Reading an antibody interface with a carboxymuconolactone decarboxylase family protein

The antibody Fv studied here covered a mostly helical surface of a carboxymuconolactone decarboxylase family protein from Methylophilus, where aromatic and aliphatic side chains lay alongside lysines and histidines. Nothing was tested at the bench: all structures and effects on binding came from a model.

Target sequence: MTPRLAFWELSPELMASYTALNHQLEKSTLGKPFIELINLRVSHINGCAYCLGIHAKSLRAAGESNSRIDQLGGWQVSDQYTEKERAALAWTDAVTNIVTSGTPDDVFNALKTHFTDQEISDLTFAIITMNALNRLGISMRK

Starting Fv: VH: QVQLVQSGAEVRKPGASVKVSCKASGDTYGDLDISWVRQAPGQGLEWMGGIYHLFDMKNYAQAFQGRVTITANESTSTAYMELSSLRSEDTAIYYCAREEYKVDAFLYWGAGTLVTVSS VL: DIQMTQSPSTLSASIGDRVTITCRASEGIDNYLAWYQQKPGKAPKLLIYKASSLQSGAPSRFSGSGSGTDFTLTISSLQPDDFATYYCQQSFSLPFTFGGGTKLEIK

Predicted structure:
């Protein structure tokens, strides 16, 4: 309920660096709604309740369907996602679970039919950034 | 469409603090990402800083670091800007503004709050 | 910080004139440049975004051009409603910065 530490007050300059990074990610041709879907998936995998609430609210406000938000945990067997989204979600899972997945070549190569090299780089930064923020939020009980 | 409604004009003496509010309504994203921009009489526009909804992440312009505090209350959709250790040079109109995502520019502006600092 | 240098600071022109205002960034900002119009007692109003895209509701006589460091706002045929102050602003990186403004006055 109460955070372990108010890290946003204790380390304001470090938080400002994350703000600047997030601002740059929003310029990506991936687009903010797409990045929010990835953020929600990362937050599901890591179990960040605070981040889940934030990203689900953002997606609903942007007009995302409840079925797509509700089914994201089962994306592999759902018909709600495009082939482009499926490639990104597979990469999201692989990068988030990097210690066990090893980011297989076939998962990486599937991205190339849907995304530019810059978009793949941006997607990977988005996944990594959300993992970092999930770890911060979870560890400090935000 | 997004509307930003700011609190009314303020008068303060040097050395005091002021807190200005900005209430957002009609928000299509449901988040509270707000920047503060000031304009002294006869002068240009100056970005002071902004708050972003995730973890209340903030960034401040160097000139205001240490004197400005930007906060938000998501339950009331209201952002706040507090400026401390006021000087006569802080007399200005203070705007809240919000970027539109696909535009990468401040599409939405409050009407401004005049803060007068006089001895 | 990215410095935005806007010129001229004041411009006198007549109705029907073609008007050009320039803005220079101290480093490359790609096309992340906006133009605002501000009338006395009013908040700034977005005219042009991403250097050259006309905002919905803005008159077609306004156009923007440029990329990298050099940018131009053009009014093809000045109208009475166009007498205002104009600001450029970069949105490439934090902190956001504005040009010093161009006050457009009737000649």
């Amino acid at each position: 309920m109460t955070p372990r530490l108010a890290f946003w007050e204790l380390s304001p300059e470090l938080m400002a660096s994350y703000t600047a990074l997030n601002h740059q990610l929003e310029k990506s041709t991936l687009g903010k709604p797409f990045i929010e879907l990835i953020n929600l998936r990362v937050s599901h995998i890591n179990g960040c309740a605070y981040c889940l609430g934030i990203h689900a609210k953002s997606l609903r406000a942007a007009g995302e369907s409840n079925s797509r938000i509700d089914q994201l945990g089962g994306w592999q067997v759902s018909d709600q996602y495009t082939e482009k989204e499926r490639a990104a979600l597979a990469w999201t899972d692989a990068v988030t679970n990097i210690v066990t997945s090893g980011t297989p070549d076939d998962v990486f190569n599937a991205l190339k039919t849907h995304f530019t090299d810059q978009e793949i780089s941006d997607l990977t930064f988005a996944i990594i950034t959300m993992n970092a923020l999930n770890r911060l939020g979870i560890s400090m009980r935000k | 469409q997004v509307q930003l409604v700011q609190s009314g004009a303020e008068v303060r003496k040097p050395g005091a603090s002021v807190k200005v509010s900005c209430k957002a309504s009609g928000d299509t994203y449901g988040d509270l990402d707000i920047s503060w921009v000031r304009q002294a009489p006869g002068q240009g526009l100056e970005w002071m800083g902004g708050i972003y909804h995730l973890f209340d992440m903030k960034n401040y312009a160097q000139a205001f670091q240490g004197r400005v505090t930007i906060t938000a209350n998501e339950s009331t959709s209201t952002a706040y800007m507090e400026l401390s250790s006021l000087r006569s040079e802080d007399t200005a109109i203070y705007y809240c503004a919000r970027e539109e995502y696909k535009v990468d520019a401040f599409l939405y502006w409050g009407a401004g709050t005049l803060v007068t600092v006089s001895s | 910080d990215i410095q935005m240098t806007q010129s001229p600071s004041t411009l006198s022109a007549s109705i029907g004139d073609r008007v050009t205002i320039t803005c220079r960034a101290s480093e490359g900002i790609d096309n992340y440049l906006a133009w605002y119009q501000q009338k006395p007692g009013k908040a700034p109003k977005l005219l042009i975004y991403k250097a050259s895209s006309l905002q919905s509701g803005a008159p077609s006589r306004f156009s923007g051009s440029g990329s990298g460091t050099d940018f131009t706002l053009t009014i093809s045929s000045l109208q009475p409603d166009d007498f205002a102050t104009y600001y450029c602003q970069q949105s490439f990186s934090l902190p956001f910065t504005f040009g010093g403004g161009t006050k457009l006055e009737i000649k």

Binder residues carry H: or L: for the heavy or light chain, numbered sequentially along each; target residues have no prefix. Each mutant was made from, and compared with, the best design so far, called the template.

The first mutant, with phenylalanine in place of H:Asp56 and arginine in place of L:Asp30, was a better predicted binder and became the template. Neither aspartate had held a steady contact. The new CDR-H2 ring lay against Trp8 and Lys142, while the CDR-L1 arginine hydrogen-bonded to the Lys27 backbone. Either could have helped, despite the loss of H:Asp31's salt bridge to Lys32.

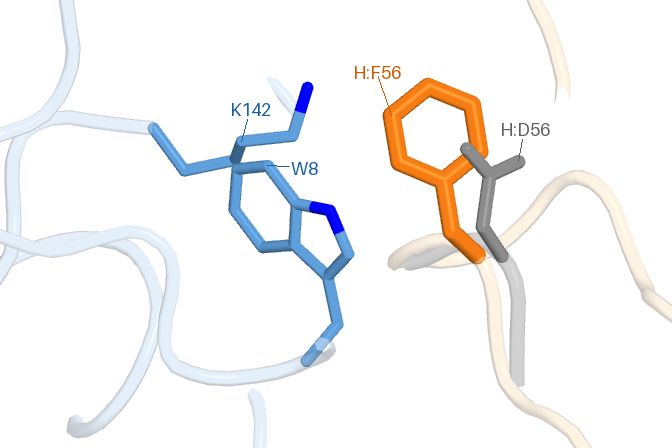
Phenylalanine (orange) in place of H:Asp56 (gray), with target residues Trp8 and Lys142 (blue). Dashes in these pictures mark polar contacts in a single prediction; some don't hold up in repeat predictions, and the text doesn't count them.

Serine in place of H:Thr28, asparagine in place of H:Tyr29, aspartate in place of H:Leu54 and tyrosine in place of H:Phe56 together ranked worse. Position 28 stayed uninvolved and Tyr at 56 kept the old contacts. H:Asn29, however, gave up packing against Lys57, Ser58 and Ala61, and H:Asp54 put a charge where leucine had met Ile54. Lost nonpolar contact was the likely cost.

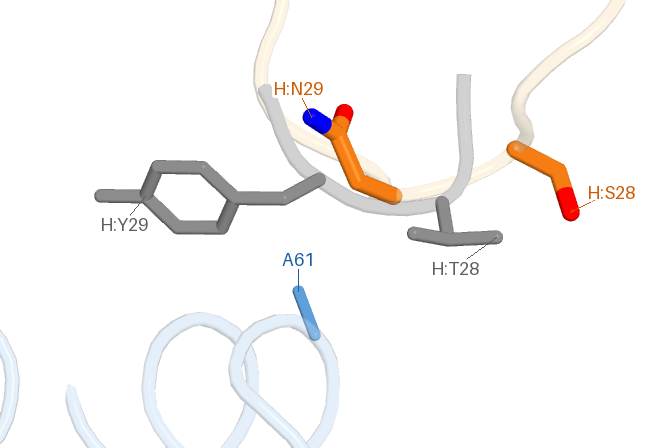
Asparagine in place of H:Tyr29 and serine in place of H:Thr28, near Ala61, with the old binder overlaid on the new pose.

Another mutant carried phenylalanine in place of H:Tyr29, aspartate in place of H:Phe56, glutamate in place of H:Tyr101 and alanine in place of L:Ser93. The modelled interaction got weaker. H:Phe29 only grazed Lys57, H:Asp56 left Trp8 and Lys142, and L:Ala93 changed little. In CDR-H3, H:Glu101 gained a salt bridge to Lys32 but released Pro33 and Ala62.

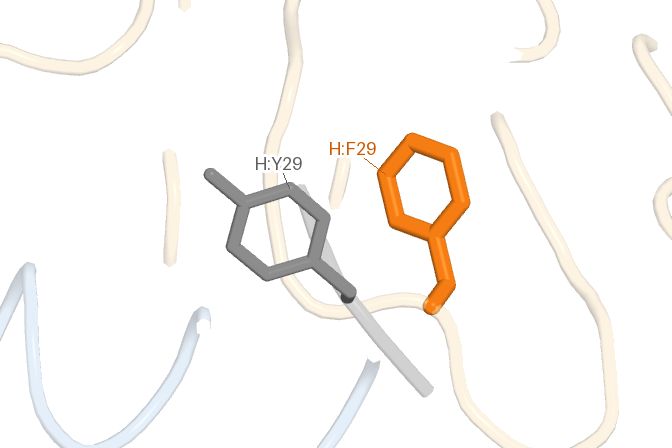
Phenylalanine in place of H:Tyr29, with the old binder overlaid on the new pose and no target residue near enough to draw.

Arginine in place of L:Ser91 with asparagine in place of L:Leu94 was predicted to be strongly deleterious. In CDR-L3, position 91 lost its backbone hydrogen bond to His23, and position 94 traded packing against Thr19 and His23 for a hydrogen bond to His23. A large cation may also have suited the neighbourhood of Lys27 poorly.

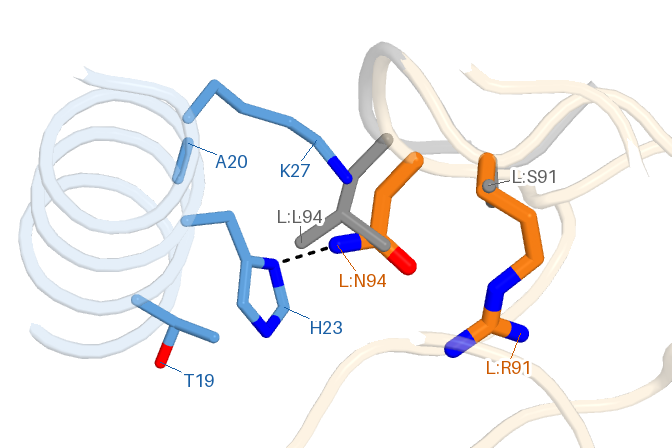
Asparagine in place of L:Leu94 and arginine in place of L:Ser91, with Thr19, Ala20, His23 and Lys27.

Leucine in place of H:Tyr52, isoleucine in place of H:Leu54 and asparagine in place of L:Tyr32 were predicted to be neutral as a set, so the template stayed. H:Ile54 preserved the hydrophobic contact with Ile54. The other two loosened their hold on Thr19 and Lys27 respectively, perhaps offset by a new hydrogen bond from H:Tyr29 to Ser58.

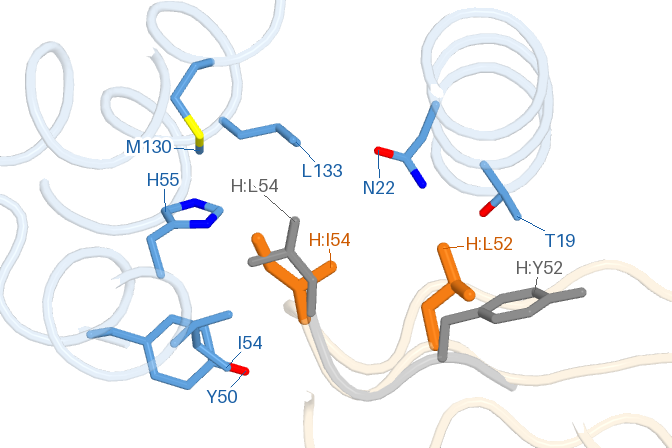
Isoleucine in place of H:Leu54 and leucine in place of H:Tyr52, with target residues including Thr19, Asn22 and Ile54.

With phenylalanine in place of H:Met57, aspartate in place of H:Tyr101 and tyrosine in place of L:Ser93, the mutant ranked about level and was not kept. H:Phe57 retained Met15, Tyr18, Thr19 and Leu133 and added Asn22, while L:Tyr93 reached Gln24. H:Asp101 exchanged Pro33 and Ala62 for a salt bridge to Lys32. Gains and losses may have cancelled.

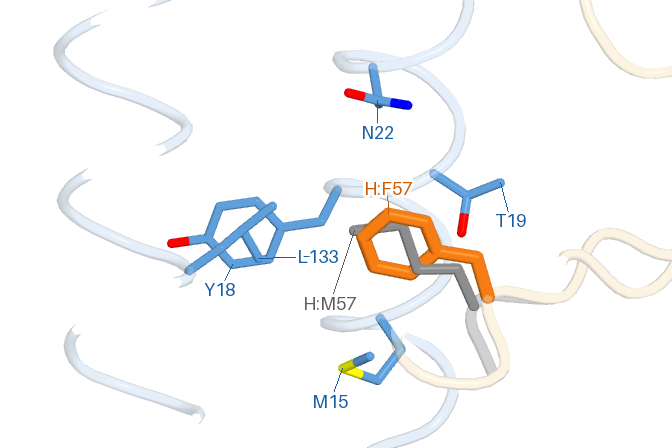
Phenylalanine in place of H:Met57, with Met15, Tyr18, Thr19, Asn22 and Leu133.

Phenylalanine in place of each of H:Tyr101, L:Tyr32 and L:Leu94 was predicted to boost binding, and this mutant became the template. H:Phe101 kept Lys32, Pro33 and Ala62, adding Glu36 and a backbone hydrogen bond to Lys32, which also gained a salt bridge from H:Asp104. L:Phe94 added Ala20, and L:Phe32 stayed against Lys27 without the tyrosine's hydrogen bond. A closer CDR-H3 fit was a plausible cause, though no edit was isolated.

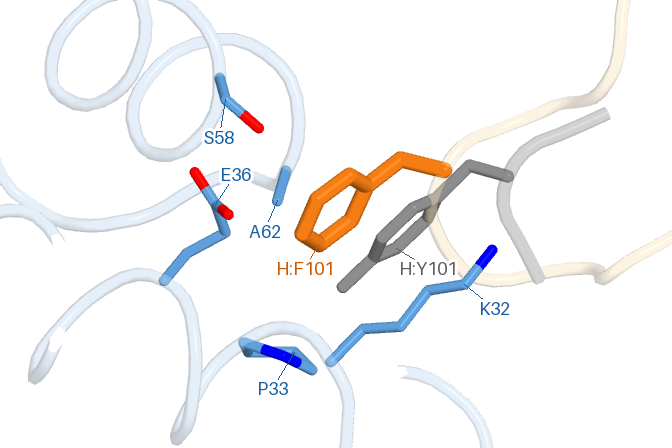
Phenylalanine in place of H:Tyr101, with Lys32, Pro33, Glu36, Ser58 and Ala62.

Serine in place of H:His53, glutamate in place of H:Val103, leucine in place of L:Ser93 and leucine in place of L:Phe94 ranked better, and all were carried forward. The contacts offered little explanation. H:Ser53 kept a backbone hydrogen bond to Tyr50 but left Ile54, position 103 stayed clear of the target, and 93 remained marginal. The restored L:Leu94 held only His23, although L:Phe92 newly met Lys27.

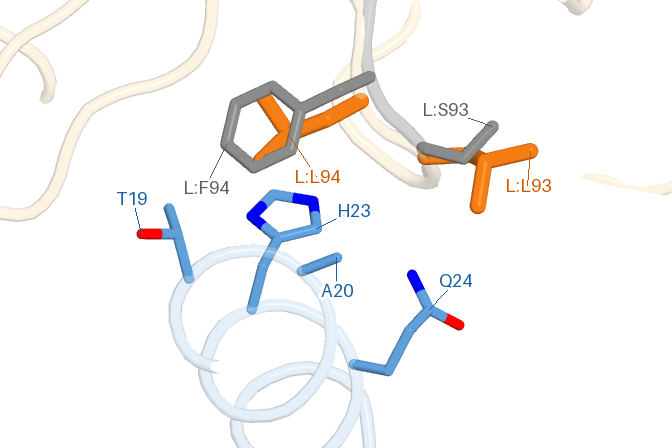
Leucine in place of both L:Phe94 and L:Ser93, with Thr19, Ala20, His23 and Gln24.

Tryptophan in place of H:Phe55 with asparagine in place of L:Phe96 gave a poorer predicted binder. H:Phe55 had sat in a largely hydrophobic pocket formed by Phe7, Tyr50, Cys51, Leu133, Gly137 and Lys142. Tryptophan kept these and added Met15, whereas L:Asn96 lost His23. Either crowding in the pocket or the missing light-chain ring could have been responsible.

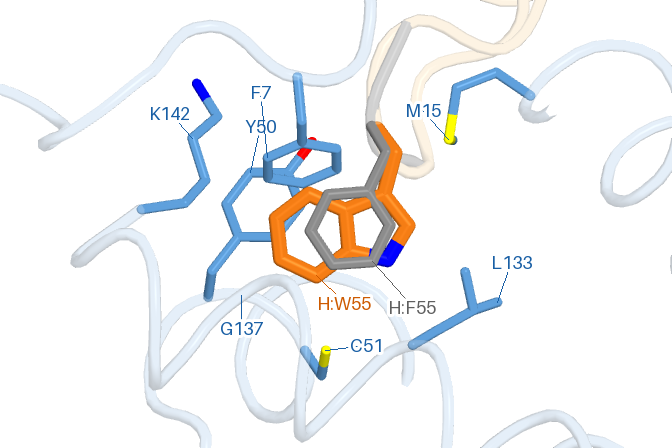
Tryptophan in place of H:Phe55, with target residues including Phe7, Met15, Tyr50 and Leu133.

Histidine in place of H:Tyr29, tyrosine in place of H:Phe55 and leucine in place of L:Phe32 were predicted to diminish binding. H:Tyr55 hydrogen-bonded to the Leu133 and Gly137 backbones but lost Cys51. H:His29 swapped a backbone hydrogen bond to Lys57 for contact with Ala61, and L:Leu32 still met Lys27. Both H:Phe101 and H:Asp104 lost their bonds to Lys32, so the cost may have arisen away from the edits.

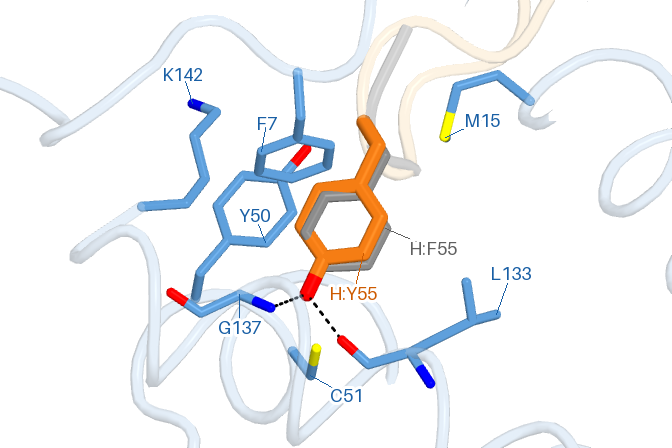
Tyrosine in place of H:Phe55, with target residues including Cys51, Leu133 and Gly137.

A mutant with arginine in place of H:Tyr52, leucine in place of H:Phe55, tyrosine in place of H:Phe101 and arginine in place of H:Asp104 ranked far worse. The model could not place it reliably, so its contacts were unknown. It had removed the pocket's ring and reversed a charge that paired with Lys27 and Lys32, both plausible liabilities.

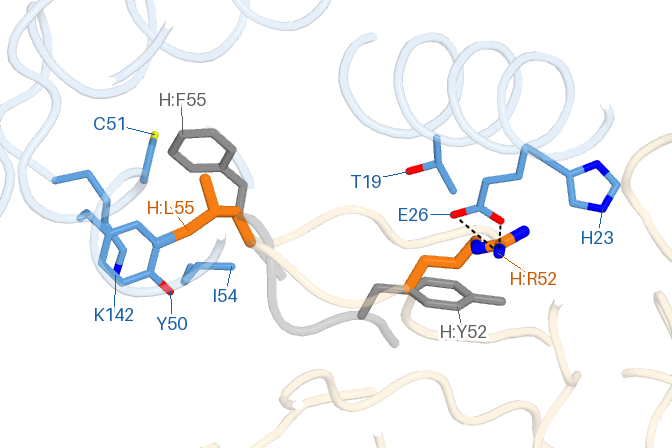
Leucine in place of H:Phe55 and arginine in place of H:Tyr52, with target residues including Thr19, Tyr50 and Cys51.

With aspartate in place of both H:Phe101 and L:Leu93, the modelled interaction got weaker. L:Asp93 gained a hydrogen bond to Gln24. H:Asp101 formed a salt bridge to Lys32, but H:Asp104 lost its own, and the ring's contacts with Pro33, Glu36 and Ala62 vanished. One ion pair seemed merely to have replaced another, at the expense of packing.

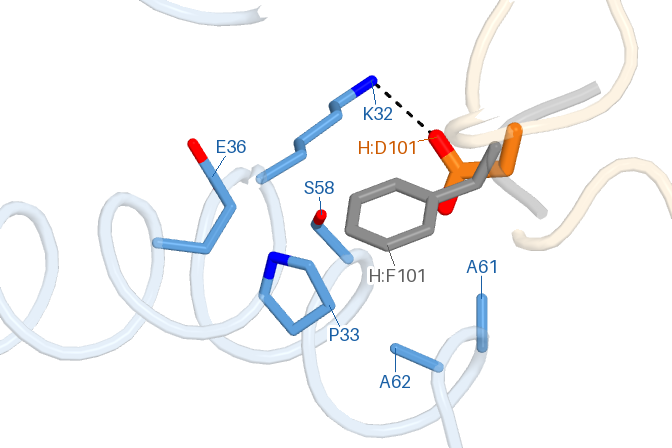
Aspartate in place of H:Phe101, with target residues including Lys32, Pro33, Glu36 and Ala62.

Histidine in place of H:Ser53 with glutamate in place of H:Phe101 was predicted to be deleterious. The histidine regained Ile54, but the glutamate touched only Lys32, without a salt bridge, and H:Asp104 again let go of that lysine. The missing ring was the likelier cause.

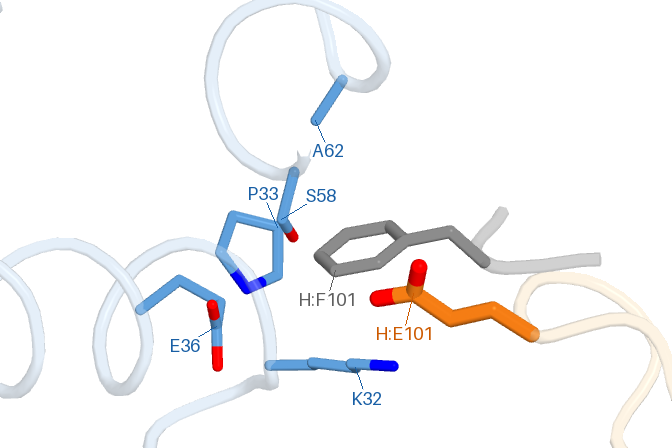
Glutamate in place of H:Phe101, with Lys32, Pro33, Glu36, Ser58 and Ala62.

Serine in place of H:Phe55, valine in place of L:Phe32, isoleucine in place of L:Leu93 and lysine in place of L:Leu94 made a far poorer predicted binder. No trustworthy pose emerged. Serine was presumably too small and polar for the pocket, and lysine added charge where leucine had rested against His23, but the effects could not be separated.

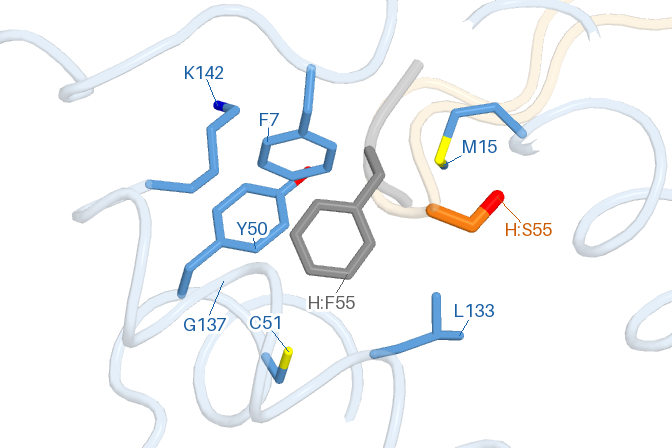
Serine in place of H:Phe55, overlaid on the template's pose, with target residues including Phe7, Tyr50 and Leu133.

Asparagine in place of H:Phe56, valine in place of H:Phe101 and leucine in place of L:Phe96 ranked worse. H:Asn56 still met Trp8, but L:Leu96 only brushed His23. H:Val101 reached Lys32 alone, and the H:Asp104 bridge to that lysine broke, suggesting that position 101 needed size as well as hydrophobicity.

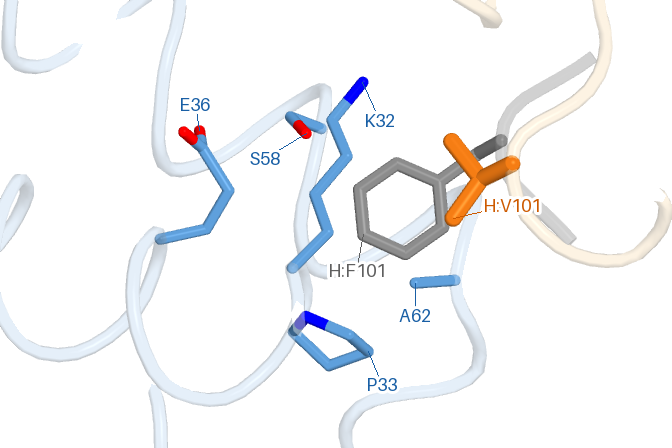
Valine in place of H:Phe101, with Lys32, Pro33, Glu36, Ser58 and Ala62.

Leucine in place of H:Ser53, histidine in place of H:Phe56, glutamate in place of H:Phe101 and isoleucine in place of L:Leu93 were predicted to diminish binding. H:Leu53 picked up Ile54 and L:Ile93 remained marginal, while H:His56 drew back from Trp8. H:Glu101 kept Lys32 and Pro33 but lost Glu36 and Ala62, and H:Asp104 parted from Lys32. Reduced aromatic packing again fitted the result.

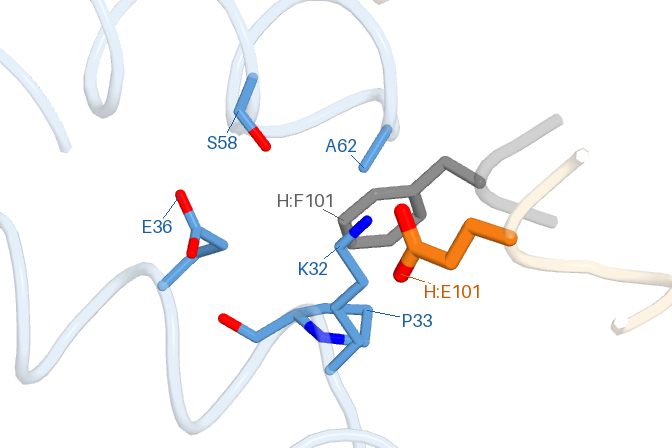
Glutamate in place of H:Phe101, with target residues including Lys32, Pro33 and Ala62.

The best design was therefore the eighth mutant, which ranked far better than the start and had a confidently modelled interface. It differed by H:Ser53, H:Phe56, H:Phe101, H:Glu103, L:Arg30, L:Phe32 and L:Leu93.

Final Fv: VH: QVQLVQSGAEVRKPGASVKVSCKASGDTYGDLDISWVRQAPGQGLEWMGGIYSLFFMKNYAQAFQGRVTITANESTSTAYMELSSLRSEDTAIYYCAREEFKEDAFLYWGAGTLVTVSS VL: DIQMTQSPSTLSASIGDRVTITCRASEGIRNFLAWYQQKPGKAPKLLIYKASSLQSGAPSRFSGSGSGTDFTLTISSLQPDDFATYYCQQSFLLPFTFGGGTKLEIK

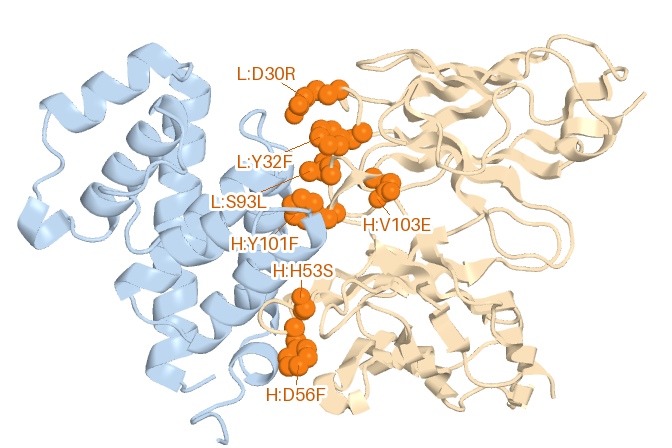
The final complex, with the target pale blue, the binder pale orange and the changed side chains as orange spheres.

Because edits always came in groups, the lessons were inferences. The predictions favored phenylalanine at H:55 in the Phe7 and Tyr50 pocket, flanked by an aliphatic H:54 against Ile54, an aromatic H:56 against Trp8 and a large nonpolar H:57 over Met15 and Tyr18. They favored phenylalanine at H:101 across Lys32 and Pro33, with an acidic H:104 pairing with Lys27 and Lys32. On the light chain they favored nonpolar residues at L:94 and L:96 against His23, a small L:91, and L:Arg30 and L:Phe32 by Lys27.

The changes to avoid, by the same predictions, were replacing H:Phe55 or H:Tyr29, making H:104 positive, putting polar side chains at L:94, and trading the H:101 ring for an acid or a small residue. An acid there could reach Lys32, yet no mutant carrying one ranked above its template.